Designing a minibinder against bacterial inositol-1-monophosphatase

A surface that mixes hydrophobic side chains with charged ones poses a chemical problem: a binder has to cover the oily parts without stripping water from charges it cannot pair. This site on bacterial inositol-1-monophosphatase, formed by helices, strands and loops, presented such a mixture to a 94-residue minibinder. All structures and binding effects here were predicted by computation, not measured in experiments.

Target sequence: MPTVLQPLTAEAIALALDAGRILRRRFRTAVQVTLKGPADVVTAADIEAQSLIVRRLRRRFPAHGILAEEGLDATAGTEWRWIVDPLDGTKNFARGIPSFCVSIAVEREGRVEVGVVDDPVHEELFVAVRGAGAWCNGRPIRVSEVSALEAAFLGTGLPHRVGRFAGPVGRTFTRFATCSLGVRDRGAGALDLCYVACGRFDGYWEIDQSPWDVAAGGLIVEEAGGLMSDFRGGPFDSFGGETVASNGKIHDQILAVLAMPGGVPKRYRPPLRRR

Starting binder, the first running best: MIRLRYVRSEEEDTIDVVASDGYRAEGIPVPDKSDEEVDAIIAEVNAYLEEYFRDLEDGISPEEFFSRNKLSRDAFAIFNYFLIVENAEAAEDR

Structure prediction before any mutation:
């Protein structure tokens, strides 16, 4: 690991753990406040976790940019920038379902160099540094060896704007469900990517994700020996809104299913633009 | 055998971790952790390292060691720097 990445890696991990403790402390107590909607309760947990992260980053790295899900985009003209999701799996959190995480990525000039995902309920901390491999709780992790899609266990999710994509989303789900070992919608895309990286899933696909959903997990998959792409097998872009991840061995088989008629909108526009 | 100690910065609420071979990781955040809590984390890492090197001496593979042994997330937060750095450098064959 380059010397310049050491302090960034240390801070990313500490922030993910401290934000994860906030989420774990609030988990299932926040549901007691319900009935105005999950967004009101989760927003309080999101705001507390994001405020901790942003405050410490501004103190320690005042020249770095920050892009965070809850309405902060201070990235223009910065060499280093942090892409933060203080709570991935907001609906799960609000309903007391223990599938959610903190996701933090560090970019240098648009390239992710550090990725950290903390699952505070299951106490699993996933870390990758570019060129240095992927890790979970001090153990090196690698993608699976499954080579046939019919034996593959796959992750996916439903985008917030699923109404715009209902036909394609429904068709691709059904196609994968009928030609694979199984499909899971766990409601936390960053964790699904980590599960590909550690071989619990063999592949993953989802449309209409934001950079904070996939930037950290994308590096973790790549450093675990996996492959990331858009839906056409082009270079993965965390701002592109199309995510395919796999162990590499089944990647072309996943792409072939996605390419079937009516599976993917041809003129897709992602939710955010890179600045 | 590699063993860790630390030096704490009171103003920044960080530690520098120092390995017995001279490697140093600086500015590791430990906000809201007491000296007793940091001592316990460092002790966990040192016990893990001691067992790793003992297992290597006994002919146990790194793969088998990792399959049986885990760190807490707090211990991994400190120790992952050395694992990531050491593995990358070792792979280049210095």
């Amino acid at each position: 690991m380059p010397t310049v990445l050491q302090p960034l890696t240390a801070e990313a991990i500490a922030l993910a753990l401290d934000a994860g403790r906030i989420l774990r402390r609030r988990f299932r107590t926040a549901v007691q406040v319900t009935l105005k909607g999950p967004a009101d309760v989760v927003t309080a947990a999101d705001i507390e976790a994001q405020s901790l992260i942003v405050r410490r980053l501004r103190r320690r790295f005042p020249a770095h940019g920050i892009l965070a899900e809850e309405g902060l985009d201070a990235t223009a003209g910065t060499e280093w920038r942090w892409i933060v999701d203080p709570l991935d799996g907001t609906k799960n959190f609000a309903r007391g379902i223990p599938s959610f995480c903190v996701s933090i990525a560090v970019e240098r000039e648009g390239r992710v160099e550090v990725g950290v995902v903390d699952d505070p309920v299951h106490e699993e901390l996933f870390v990758a540094v570019r060129g240095a491999g992927a890790w979970c709780n001090g153990r090196p992790i690698r993608v699976s060896e499954v080579s046939a899609l019919e034996a593959a266990f796959l992750g996916t999710g439903l985008p917030h704007r699923v109404g715009r994509f209902a036909g394609p989303v429904g068709r691709t789900f059904t196609r994968f469900a009928t030609c694979s070992l199984g499909v899971r919608d766990r409601g936390a895309g960053a964790l699904d990517l980590c599960y590909v990286a550690c071989g619990r899933f063999d592949g993953y696909w989802e449309i209409d994700q934001s950079p904070w959903d996939v930037a950290a997990g994308g590096l973790i998959v790549e450093e675990a020996g996996g492959l990331m792409s858009d839906f056409r097998g082009g270079p993965f872009d965390s701002f592109g809104g199309e995510t395919v991840a796999s162990n590499g061995k089944i990647h072309d088989q996943i792409l072939a299913v996605l390419a079937m008629p009516g599976g993917v909108p041809k003129r897709y526009r992602p939710p955010l633009r890179r600045r | 055998m590699i063993r860790l100690r630390y030096v704490r910065s009171e103003e920044e609420d960080t530690i520098d971790v120092v390995a017995s071979d001279g490697y140093r990781a600086e500015g590791i955040p430990v906000p809201d952790k007491s000296d007793e809590e940091v001592d316990a984390i460092i002790a966990e890492v040192n016990a893990y390292l001691e067992e790793y090197f003992r297992d290597l001496e006994d002919g146990i593979s790194p793969e088998e060691f990792f399959s049986r042994n885990k760190l807490s997330r707090d211990a991994f937060a400190i120790f992952n720097y050395f694992l990531i750095v050491e593995n990358a450098e070792a792979a280049e064959d210095r």

The first step was Y81R, in the binder's third helix. Once it was made, the binder was predicted to grip the target far more loosely. Binder Tyr81 had only grazed target Gln6, and the arginine variant could not be placed reliably. A charge may have been costly so near the target's nonpolar side chains.

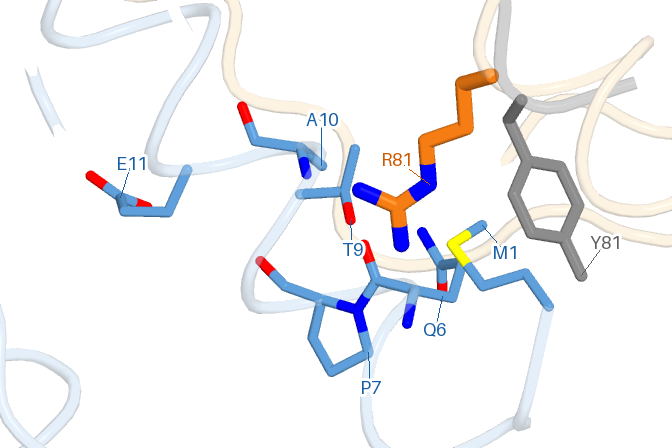
Y81R laid onto the earlier pose near target Gln6 and Ala10, with the old side chain gray, the new one orange and target residues blue. These views use one predicted model apiece and draw its polar contacts as dashes; a bond that most other predictions lack is treated as absent in the text.

Under F76Y, in the same helix, predicted affinity hardly moved, and the starting design stayed. Binder Phe76 had lain against target Leu125, Val127, Trp135, Asn137 and Gly138, whereas tyrosine kept only Asn137. New contacts elsewhere, including a hydrogen bond from binder Tyr81 to the backbone of target Gln6, may have compensated.

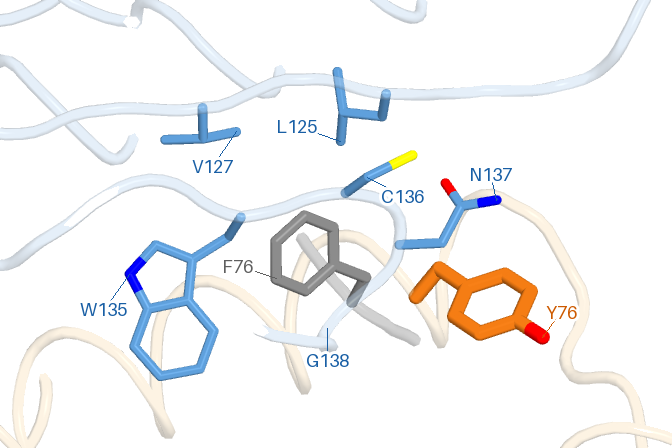
F76Y beside target Leu125, Val127, Trp135 and Asn137.

Variant Y81F, modelled against the target, showed a large gain in affinity and became the running best. Without the hydroxyl, the ring settled against target Met1, Gln6, Thr9, Ala10 and Ile13, and salt bridges rearranged elsewhere. This largely helical patch seemed to prefer a plain hydrophobic ring to one with a polar tip, or to a charged arginine.

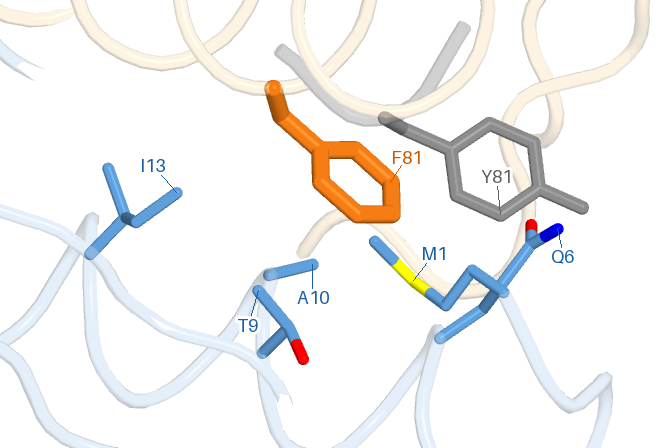
Y81F beside target Met1, Gln6, Thr9, Ala10 and Ile13.

G27N + F76Y versus the running best gave a large advantage in predicted binding to the running best. In the binder's third strand, Asn27 kept glycine's backbone hydrogen bond to target Arg60. Binder Tyr76 hydrogen-bonded to target Asn137 but left Leu125, and salt bridges to target Arg59 and Arg139 disappeared. F76Y had been tolerated earlier, but in a different background, so neither mutation could be blamed alone.

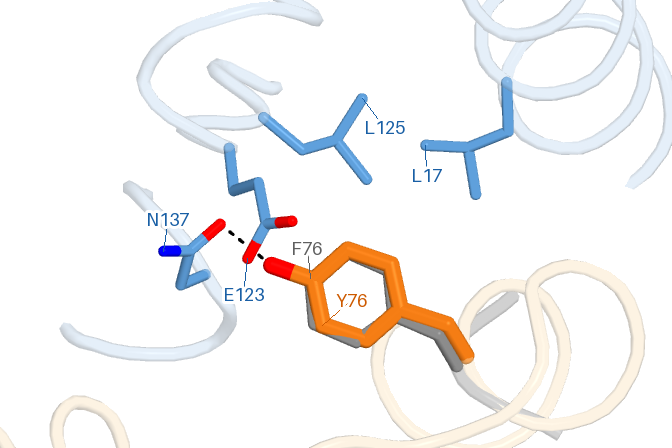
F76Y beside target Leu17, Leu125 and Asn137.

Once N80D + I84D was made in the third helix, the computed grip became far looser, and no dependable pose emerged. Binder Asn80 had touched target Leu125 and Asn137 and hydrogen-bonded to the Gly138 backbone, while binder Ile84 had covered target Val127 and Trp135. Burying carboxylates on this hydrophobic strand surface was probably expensive, though their separate effects were unknown.

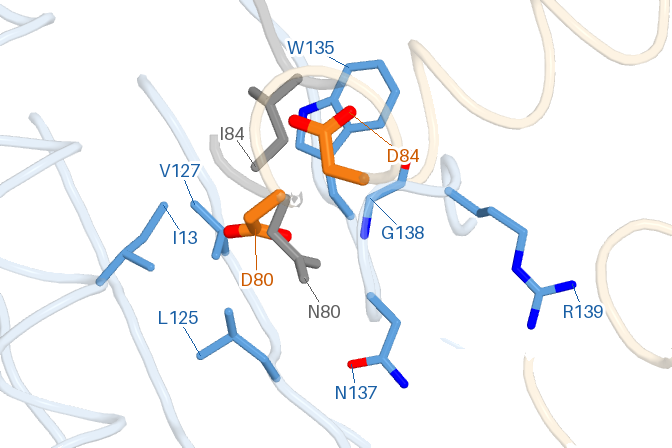
N80D + I84D laid onto the earlier pose near target Leu125, Val127, Trp135 and Gly138.

Under A77F, also in the third helix, modelled affinity stayed about level, and the mutation was not kept. Binder Ala77 had brushed target Ile13 and Leu17; phenylalanine pressed on both and on Ala10 and Ala14. Meanwhile binder Phe81 and Val85 lost target Met1, so the added bulk may merely have traded one contact for another.

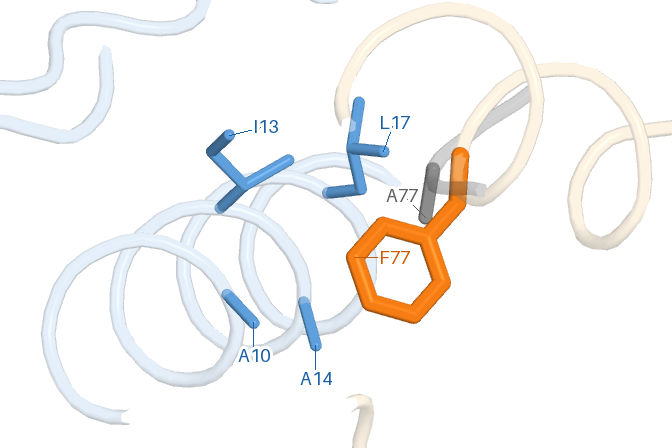
A77F beside target Ala10, Ile13, Ala14 and Leu17.

Variant K70R + N87D brought a predicted gain in affinity and became the running best. In a binder loop, Arg70 preserved lysine's salt bridge to target Glu123. In the third helix, binder Asp87 still rested on target Trp135 and added a hydrogen bond, plausibly accepting it from the indole NH, while binder Ala88 also reached that ring. Either mutation, or both, could have supplied the gain.

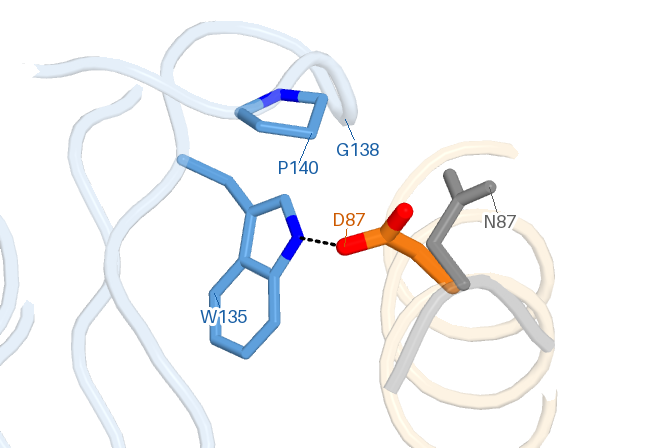
N87D beside target Trp135, Gly138 and Pro140.

Between R70P and the running best, predicted binding strongly favored the running best. Binder Pro70 touched target Arg139 in place of the salt bridge to Glu123, and the pose shifted. Proline lacks the positive charge that lysine and arginine share and also restricts the backbone, and either difference could have mattered.

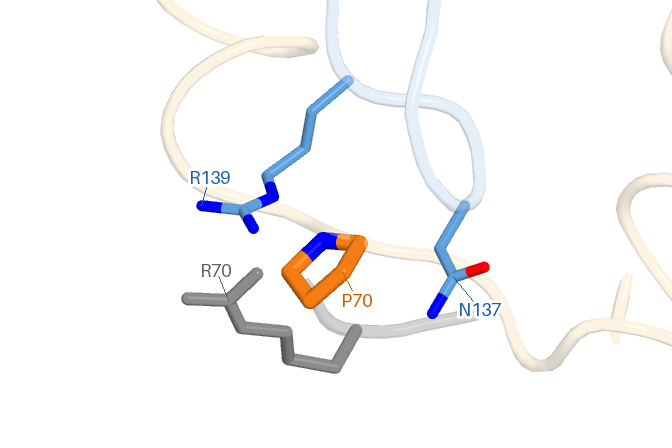
R70P near target Asn137 and Arg139, with the old binder laid onto the new pose.

Once I42L + E89D was made, the binder was expected to hold the target far more loosely. Binder position 42, in the first helix, had no stable target contact before or after. In the third helix, the shorter Asp89 lost glutamate's faint touch on target Met1 and Gln6. The pose moved, separating binder Phe76 from target Leu17, which these small local changes did not readily explain.

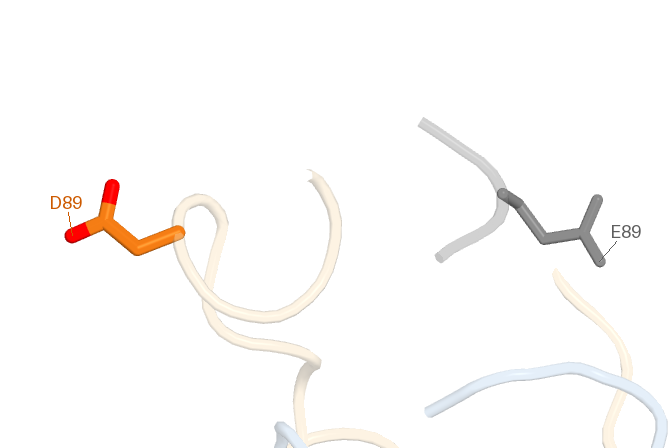
E89D with the old binder laid onto the new pose and no target residue close enough to draw.

Under R73S, in the third helix, computed affinity was essentially unchanged, and arginine stayed. Binder Arg73 had lain along target Leu17, Asp18 and Arg21, whereas serine touched only Arg21. The salt bridge to target Asp18 may have been offset by repulsion from Arg21, so that removing both cost little.

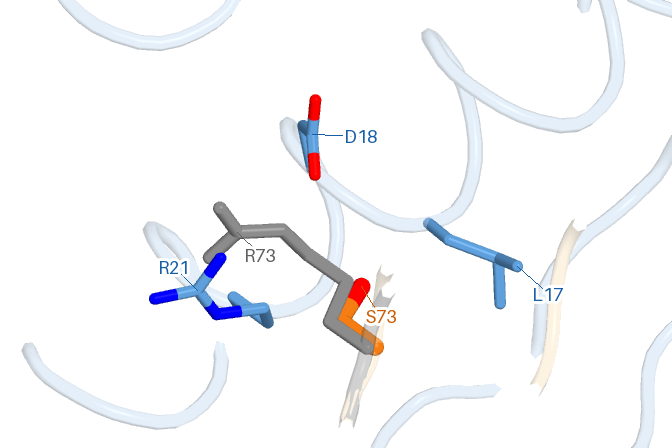
R73S beside target Leu17, Asp18 and Arg21.

Variant P29W + L83T showed a large predicted loss in affinity. Binder Pro29, in the third strand, had fitted against target Ala10, Glu11 and Ala14; tryptophan left the alanines and lay against Glu11, Arg59 and Arg60. Binder Thr83, in the third helix, kept leucine's contact with target Gly138. The bulky ring may have fitted poorly, but this step did not isolate it.

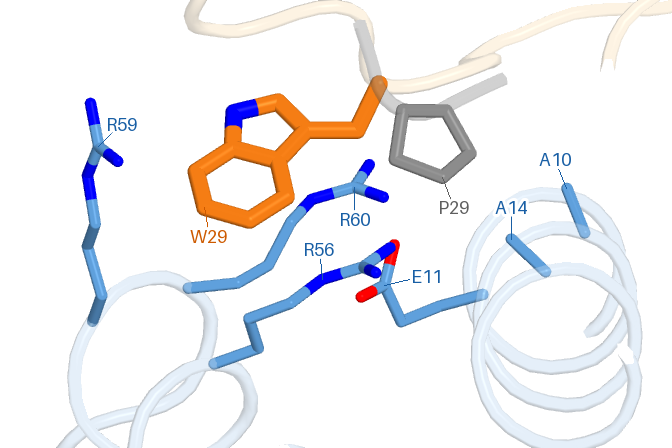
P29W beside target Ala10, Glu11, Ala14, Arg59 and Arg60.

A88L versus the running best left the advantage in modelled binding with the running best. Late in the third helix, leucine kept alanine's contact with target Trp135 and added Met1 and Ala132. However, binder Asp87 lost its packing on target Trp135, binder Phe76 left target Leu125, and binder Glu92 lost its hydrogen bond to target Met1. The larger side chain apparently disturbed the surrounding fit.

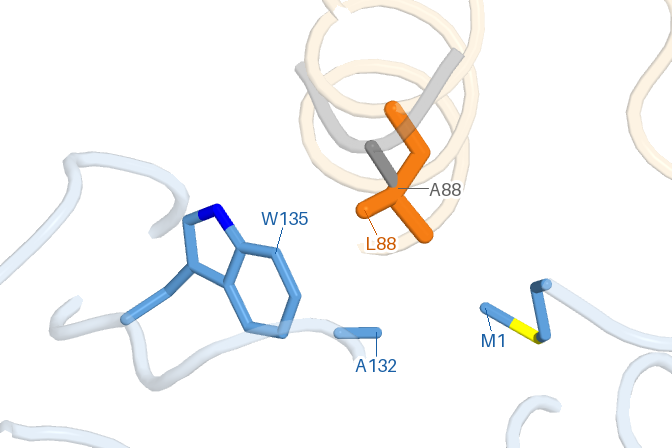
A88L beside target Met1, Ala132 and Trp135.

Once I42L was made alone, the predicted grip was far looser. Neither side chain steadily touched the target, yet the pose shifted again, and binder Asp32 lost its salt bridge to target Arg59. This mutation therefore sufficed for a large loss without E89D. Isoleucine's branching may have supported the binder's own fold, although the interface contacts could not establish that.

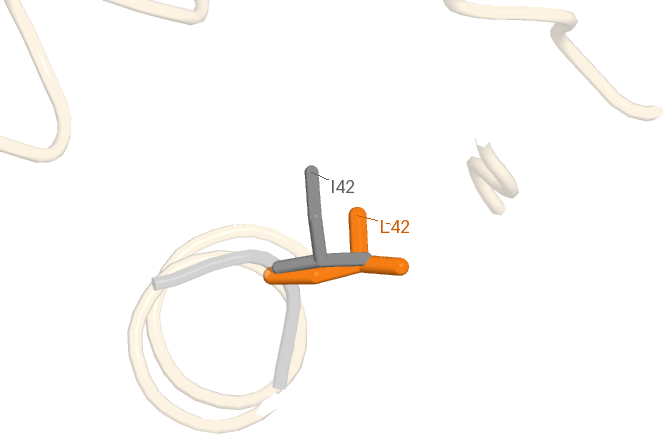
I42L with the old binder laid onto the new pose and no target residue close enough to draw.

Under D87M, predicted affinity moved downward. Binder Met87 lay against target Pro140, giving up aspartate's hydrogen bond and packing with Trp135. Asparagine and aspartate had both stayed on that ring, suggesting that a short polar side chain suited the position.

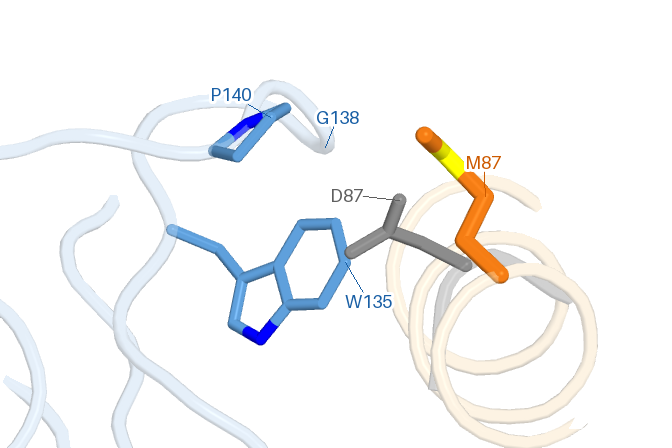
D87M beside target Trp135, Gly138 and Pro140.

The best design overall carried Y81F + K70R + N87D. It was predicted to bind far better than the start, with a confidently modelled interface.

Final sequence: MIRLRYVRSEEEDTIDVVASDGYRAEGIPVPDKSDEEVDAIIAEVNAYLEEYFRDLEDGISPEEFFSRNRLSRDAFAIFNFFLIVEDAEAAEDR

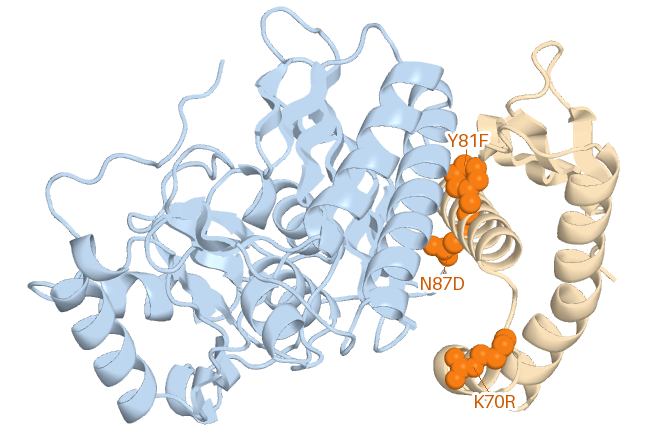
The final complex, with the target pale blue, the binder pale orange and the side chains changed by Y81F + K70R + N87D as orange spheres.

The predictions favored a hydrophobic face on the binder's third helix: Phe81 against target Ala10 and Ile13, Phe76 against target Leu17 and Leu125, and Ile84 against target Val127 and Trp135. Around it they favored matched polar groups, with binder Asn80 at the backbone of target Gly138, a positive residue at binder position 70 for target Glu123, and a short hydrogen-bond acceptor at binder position 87 for target Trp135.

On the binder, positions 73 and 77 tolerated the changes tried, while Ile42, the small Ala88 and, less certainly, Gly27 and Pro29 were best retained. The predictions disfavored a hydroxyl or positive charge at position 81, paired acids at 80 and 84, proline at 70, and bulk that gained contacts only by disturbing others.